Nanobody replacements against a DUF1064 domain-containing protein

The target is a DUF1064 domain-containing protein from Alphaproteobacteria: MAGDKRRVRGTKKTAVGGITFDSKREAERWGQLKFLEQGGEIRNLQRQVPVGLVGWGGPILTPTGRPMKAVIDFVYEDKRLNWATVYEDAKGHETDVSKMKRAILSAQGIEVVLS

The starting binder is a nanobody, numbered sequentially along its chain: EVQLQASGGGLVQAGGSLRLSCAASGRTSSTVIMAWFRQAPGKEREFVTAINLGGDTLSYTDSVKGRFTISRDNAKNTVYLEMNSLKPEDTAVYYCATAGKVPIRYLVNPEAYDYWGQGTQVTVSS

Structure prediction before any mutation:
């Protein structure tokens, strides 16, 4: 059966280790971080971590009254930083919304590392 | 333009608990990072823990991890240090400190903090 089987555009990406990633860069960075965790250089590695956005008056809310959040690609503790918590995004190119959320996080004391 | 008042110290037996408070007044933009340091007799001032405006703990020094908990109440501009399972080695003057911004690589460095409280004495007897 000689079929005209073309791949449909937008086919879901196959994940590494059962995790579906938003980009090749995110998947590659996850692998690097897992290697560092196995080697004891970082610990408590998490991915896709919601962090509440806060201002002077408390949590910043959506128009419907729900806490507004930024989802951080990776959060972990780093041995070289006395196990301080690192917040890291794998994306190299930012949208206006992501720049705004990163600025809010900076103002509340979270400096997101871009990798 | 920020004043910090540390309190809650005292004498306690080993294995006991204390809760320290650090109340901040003045410019809130200068209290984004709040930290506890301590200084034992004959030793240099050392980092204990820090917390950001969102209530996220930034680090604990290894000697206190699992025994001490930092938290903050932004409505009161107050940060707390709950100290459990106290040891004689925890005996020190505890200082709170704050800054509007602290690069993570300087988190444990006293020089990175702009405002300091006068400290509160914690003494743990064996």
């Amino acid at each position: 059966m000689a079929g005209d089987k073309r791949r449909v555009r937008g086919t879901k990406k196959t994940a590494v280790g059962g995790i579906t990633f938003d980009s090749k860069r995110e998947a590659e960075r996850w692998g690097q971080l897992k290697f560092l965790e196995q080697g004891g250089e970082i610990r408590n590695l998490q991915r896709q971590v919601p962090v509440g956005l806060v201002g002077w008056g408390g949590p910043i809310l959506t128009p419907t009254g729900r806490p507004m959040k930024a989802v951080i690609d990776f959060v972990y503790e780093d041995k070289r930083l006395n196990w301080a918590t690192v917040y890291e995004d794998a994306k190299g190119h930012e949208t206006d919304v992501s720049k705004m959320k990163r600025a809010i996080l900076s103002a509340q004391g979270i400096e997101v590392v871009l990798s | 333009e920020v004043q910090l008042q540390a309190s809650g110290g005292g004498l306690v037996q080993a294995g006991g608990s204390l809760r320290l408070s650090c109340a901040a007044s003045g410019r809130t933009s200068s209290t984004v990072i709040m930290a506890w340091f301590r200084q034992a007799p004959g030793k240099e001032r050392e980092f204990v823990t820090a917390i950001n405006l969102g209530g996220d703990t930034l680090s604990y020094t290894d000697s206190v991890k699992g025994r001490f908990t930092i938290s903050r109440d932004n409505a009161k501009n107050t940060v707390y240090l709950e100290m459990n399972s106290l040891k004689p080695e925890d005996t020190a003057v505890y200082y709170c400190a704050t800054a509007g911004k602290v690069p993570i690589r300087y988190l444990v460095n006293p020089e990175a903090y702009d405002y300091w409280g006068q400290g509160t004495q914690v003494t743990v007897s064996s």

All structures here are computed models, so every effect on binding is a prediction and not a measurement.

Following I to L at position 33 and L to R at position 53, predicted binding is greatly reduced. In the parent sequence, I33 in CDR1 rests on target G109, while L53 in CDR2 lies against target Q108 and shares a backbone hydrogen bond with it. The mutant has no reliable pose, and either the reshaped side chain or the new charge could be responsible.

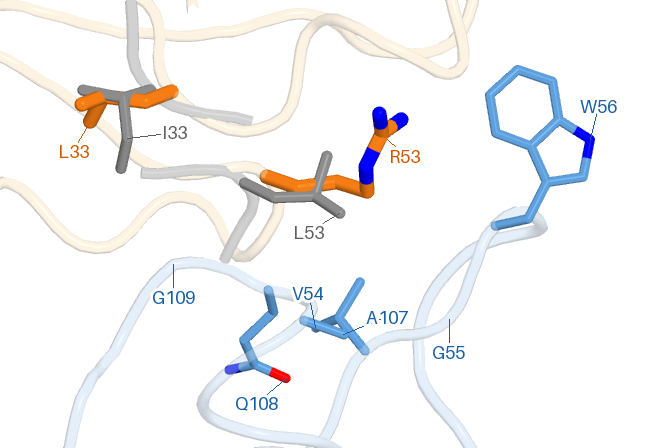
L to R at 53 and I to L at 33 near target W56, Q108 and G109, with old side chains gray, new ones orange and target residues blue. Dashes in these pictures mark polar contacts in a single prediction; the text goes by what most predictions agree on, which may be fewer bonds.

With V to D at position 32 and I to V at position 104, modelled binding weakens sharply. Binder V32 sits against target Q108, and I104 in CDR3 covers target L81 and A84. No trustworthy pose remains. One replacement puts charge at a packing site and the other shortens a hydrophobic contact, but their effects cannot be separated.

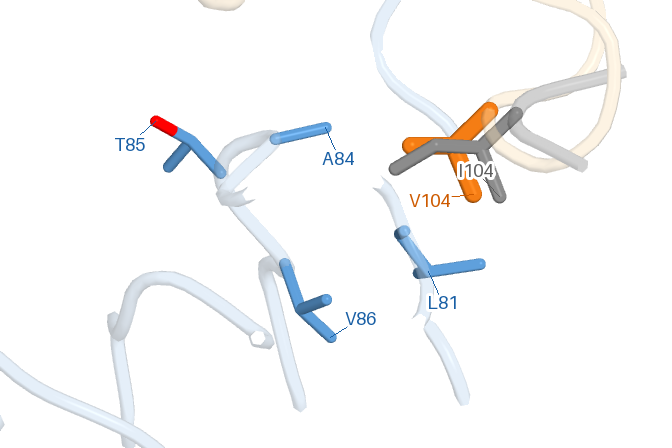
I to V at 104 near target L81, A84 and V86.

The bottom line on V to I at position 32 and L to W at position 53 is poorer predicted binding. Binder I32 only grazes target A107, Q108 and G109, whereas valine packs against Q108. Binder W53 keeps the backbone bond to Q108 but shifts its packing to target W56. Binder N52 and G54 pick up contacts with Q108, evidently without making up for the rearrangement.

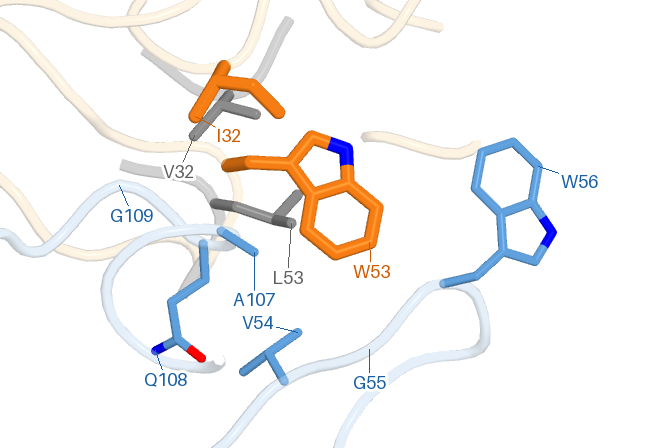
L to W at 53 and V to I at 32 near target W56, A107 and Q108.

What happens to predicted binding with L to Y at position 107 is that it goes up. The leucine in CDR3 hardly reaches target A84, whereas the tyrosine packs against it, probably because the longer, flat side chain closes a gap. Binder D56 also gains contact with target I110, while binder T28 leaves target W56. This mutant becomes the parent sequence.

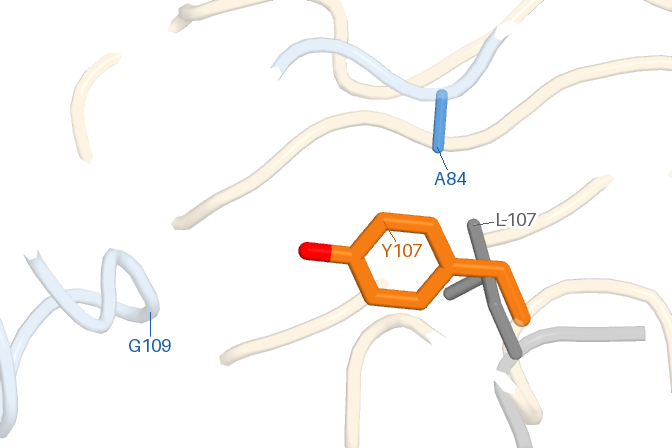
L to Y at 107 near target A84 and G109.

The effect of I to K at position 104 on computed binding is strongly negative. Binder I104 lies on a hydrophobic patch formed by target L81, A84 and V86. Lysine keeps V86 and reaches target V113 but abandons the other two, and binder D56 and S59 lose their contacts as well. The patch appears to suit a branched nonpolar side chain better than a flexible, charged one.

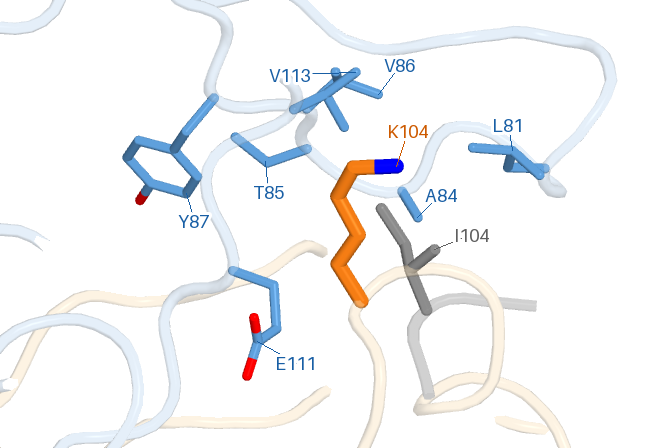
I to K at 104 near target L81, A84, V86 and V113.

Following N to D at position 52, predicted binding falls steeply. Binder N52 in CDR2 lies against target G109, and the aspartate mutant cannot be placed with confidence. The two side chains are almost the same size, so the likely cause is chemical: aspartate cannot donate a hydrogen bond, and its charge is costly to bury.

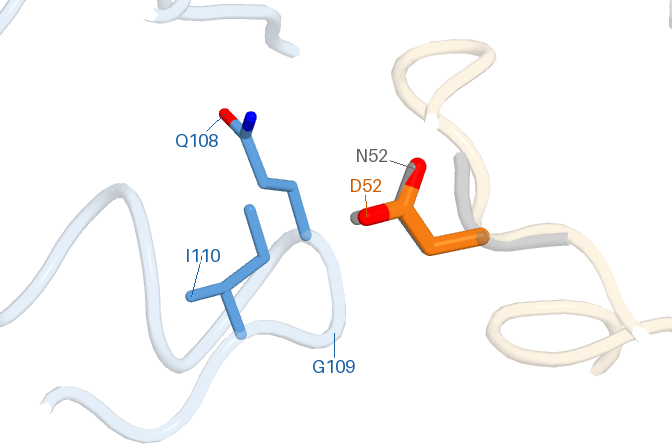
N to D at 52, overlaid on the earlier design's pose, near target Q108, G109 and I110.

With S to W at position 29 and G to L at position 54, modelled binding weakens. Binder S29 touches target W56, but tryptophan finds no lasting contact. Binder L54 packs on target V54 and Q108, which glycine only brushes. Despite this and some gains elsewhere, binder L53 loses target V54, D56 loses target I110, and L58 loses its backbone hydrogen bond to target T85. The added bulk may push CDR2 out of position.

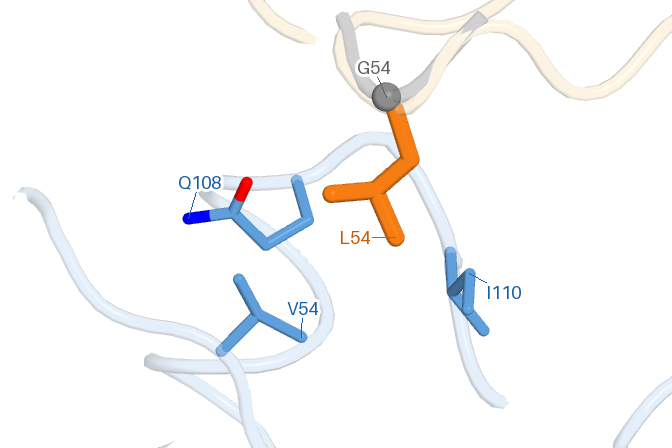
G to L at 54, with the old binder overlaid on the new pose, near target V54, Q108 and I110.

For L to Y at position 53 and L to T at position 58, the bottom line is much poorer predicted binding. In the parent sequence, L53 packs on target V54 and Q108, and both leucines form backbone hydrogen bonds, to target Q108 and T85 respectively. The mutant yields no dependable pose. Backbone bonds need no particular side chain, but they do depend on a local shape that either replacement could disturb.

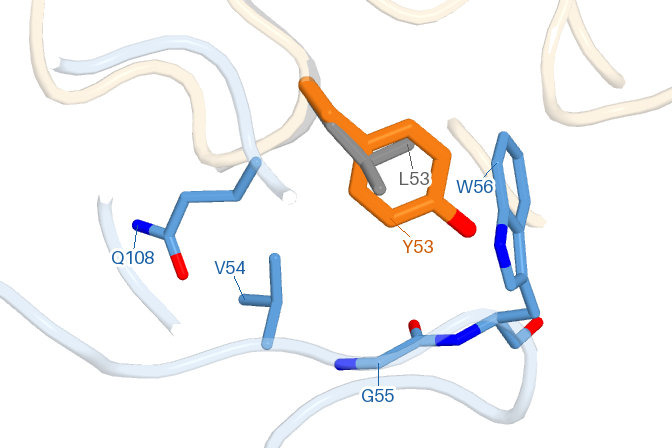
L to Y at 53, overlaid on the earlier design's pose, near target V54, W56 and Q108.

With L to Y at position 53 alone, what happens to predicted binding is that it goes down. Tyrosine keeps the leucine's contacts and adds a hydrogen bond to the backbone of target W56. Binder Y107 also gains hydrogen bonds, while S59 comes off target A84, so the contacts do not readily explain the decline. It is milder than in the preceding mutant, which suggests that threonine at 58 adds harm there.

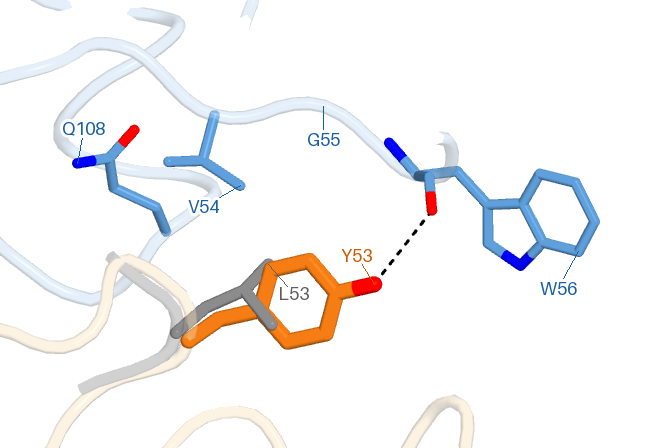
L to Y at 53 near target V54, W56 and Q108.

The effect of L to R at position 53 and V to Y at position 108 on modelled binding is negative. Binder R53 holds on to target Q108 but trades target V54 for W56. Binder Y108 in CDR3 touches target N82 just as valine does, and binder D56 loses target I110. Neither larger side chain widens its set of partners, and the cost cannot be assigned to one of them.

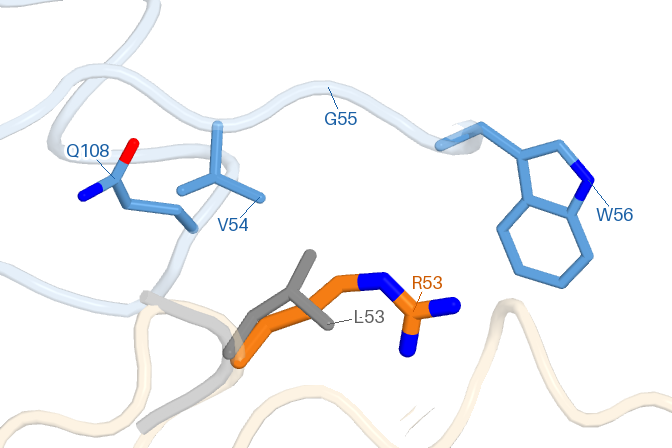
L to R at 53 near target V54, W56 and Q108.

Following S to F at position 59 and Y to S at position 107, predicted binding is reduced. Binder F59 packs on target N82 and A84 but gives up the serine's hydrogen bond to the N82 backbone. Binder S107 loses the tyrosine's contact with A84, while D56 and I104 slip off target I110 and L81. A ring at 59 apparently does not substitute for the ring at 107.

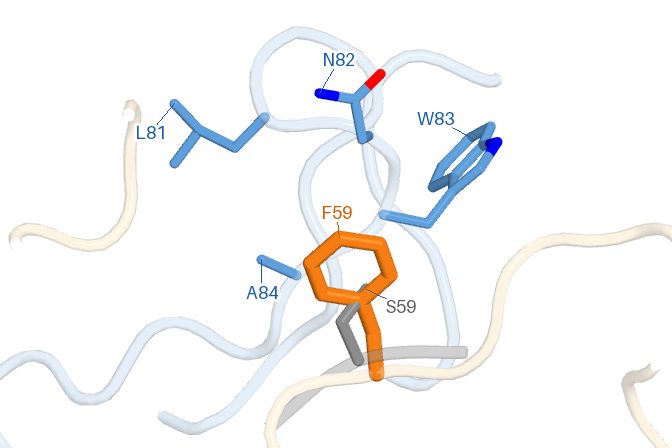
S to F at 59 near target L81, N82 and A84.

With I to Q at position 33 and R to V at position 105, computed binding weakens greatly. Binder Q33 loses the isoleucine's contact with target G109, and L53 comes off target V54. Binder V105 packs on target L81, which arginine scarcely reaches, and there are gains at binder T28 and K101. The lost packing may outweigh these, though removing the arginine could also matter.

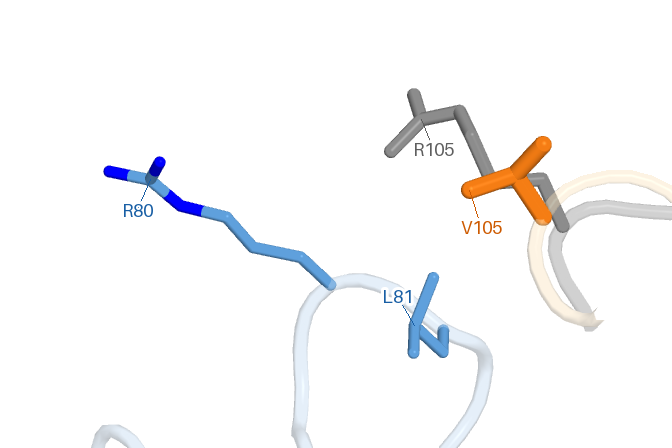
R to V at 105 near target R80 and L81.

The bottom line on D to I at position 56 is far poorer predicted binding. Binder D56 lies against target I110, so a hydrophobic replacement might seem a natural match, yet no credible pose results. This part of CDR2 may need a small polar residue, or a turn geometry that isoleucine, which branches close to the backbone, adopts poorly.

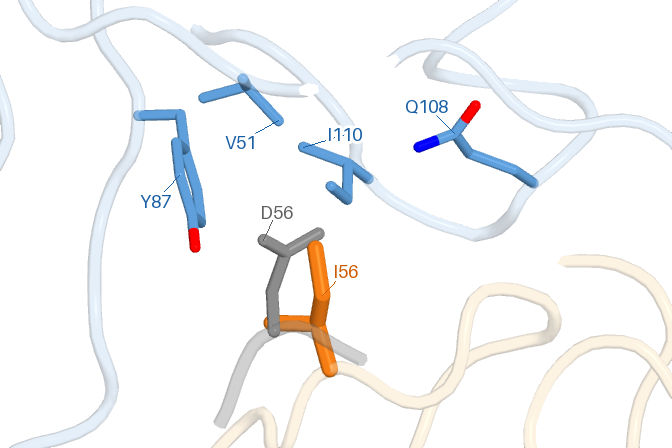
D to I at 56 near target V51, Y87 and I110.

What happens to predicted binding with D to N at position 56 and S to G at position 59 is that it rises. Binder N56 only skims target V51, Y87 and I110, and G59 gives up the serine's contacts with target N82 and A84. However, binder Y107 now forms hydrogen bonds to the backbone of those same two residues, and T28 returns to target W56. Glycine may make room for the tyrosine, and asparagine removes a charge beside nonpolar residues, but neither is tested alone. Both replacements enter the parent sequence.

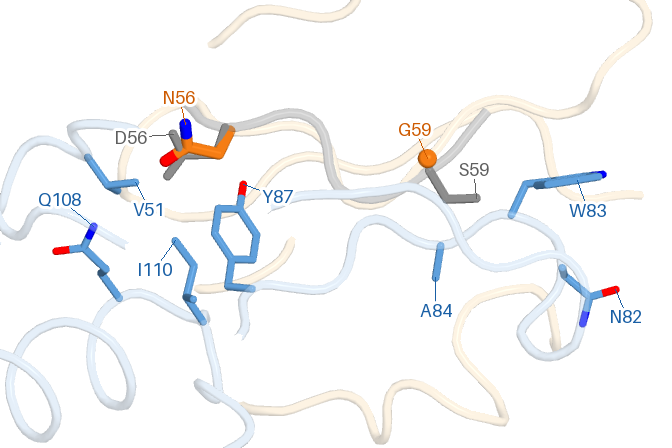
D to N at 56 and S to G at 59 near target V51, N82, A84, Y87 and I110.

The effect of V to Y at position 108 on modelled binding is strongly negative. The new tyrosine touches target N82 as valine does, but neighboring binder Y107 loses its hydrogen bond to the N82 backbone. A second ring probably crowds this spot, consistent with the decline in the earlier mutant carrying Y108.

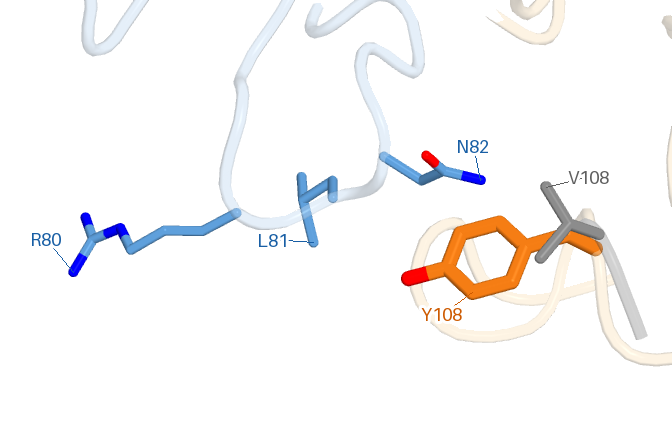
V to Y at 108 near target R80, L81 and N82.

Following V to Y at position 32 and N to T at position 52, predicted binding is greatly reduced. Binder V32 and N52 rest on the adjacent target residues Q108 and G109, and the mutant settles into no reliable pose. Either replacement could be at fault, although the target loop here seems to demand a close fit.

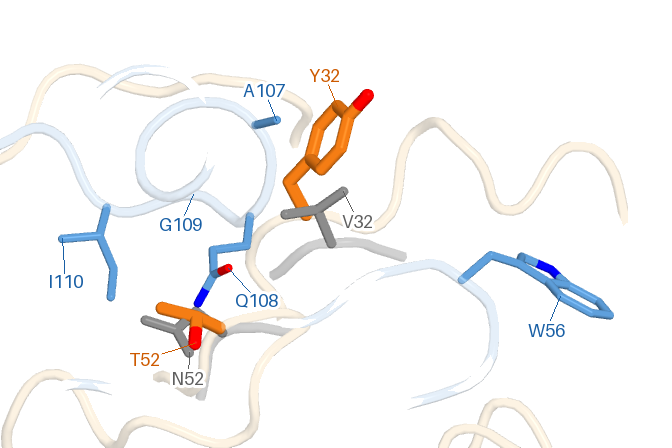
V to Y at 32 and N to T at 52 near target W56, Q108 and G109.

With S to N at position 29, predicted binding holds about steady. Both side chains merely graze target W56, suggesting that this CDR1 position lies at the rim of the interface. The parent sequence keeps its serine.

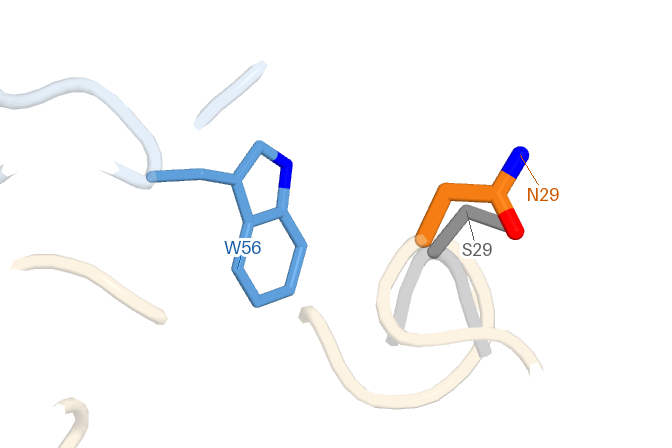
S to N at 29 near target W56.

For L to M at position 58 and N to K at position 109, the bottom line is improved predicted binding. Binder M58 keeps the backbone hydrogen bond to target T85, and binder position 109 has no persistent target contact before or after. The contacts do not explain the gain or show which replacement supplies it. Both are carried forward.

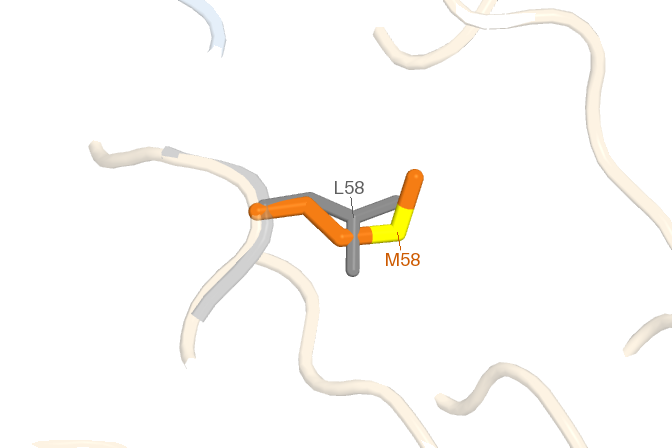
L to M at 58, with no target residue close enough to be drawn.

The best design carries N56, M58, G59, Y107 and K109. It has a confidently modelled interface and is predicted to bind far better than the starting nanobody: EVQLQASGGGLVQAGGSLRLSCAASGRTSSTVIMAWFRQAPGKEREFVTAINLGGNTMGYTDSVKGRFTISRDNAKNTVYLEMNSLKPEDTAVYYCATAGKVPIRYYVKPEAYDYWGQGTQVTVSS

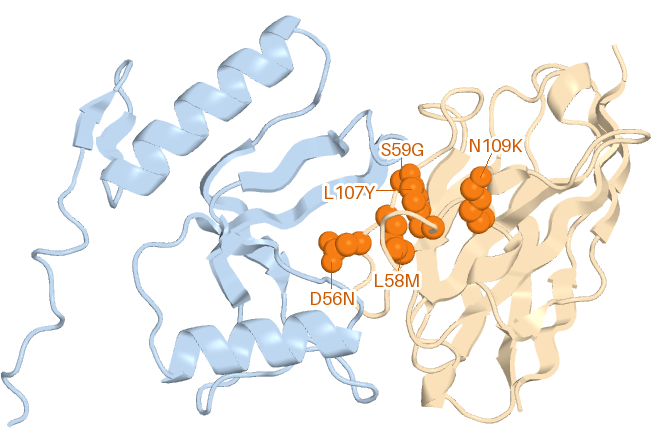
The whole final complex, with the target pale blue, the binder pale orange and side chains that differ from the start as orange spheres.

The predictions favor a binder that holds two parts of this target. Around target Q108, G109 and I110, they favor compact, uncharged side chains: binder V32, N52 and L53, with L53 also covering target V54 and W56. Backbone hydrogen bonds from binder 53 to target Q108 and from binder 58 to target T85 secure CDR2. Around target L81, N82 and A84, they favor hydrophobic I104, small V108 and a tyrosine at 107 that both packs and hydrogen-bonds to the target backbone. Binder T28 adds contact with target W56, and binder D62, K65 and K101 form salt bridges with target R43, E77 and E111, respectively, though these positions go untested.

The predictions also favor asparagine at binder 56 paired with glycine at 59, and methionine at 58 paired with lysine at 109. They disfavor aspartate at 52, isoleucine at 56, lysine at 104 and tyrosine at 53 or 108. Every mutant that alters binder 32, 33 or 53 fares worse, though mostly alongside another replacement, so those residues are best kept.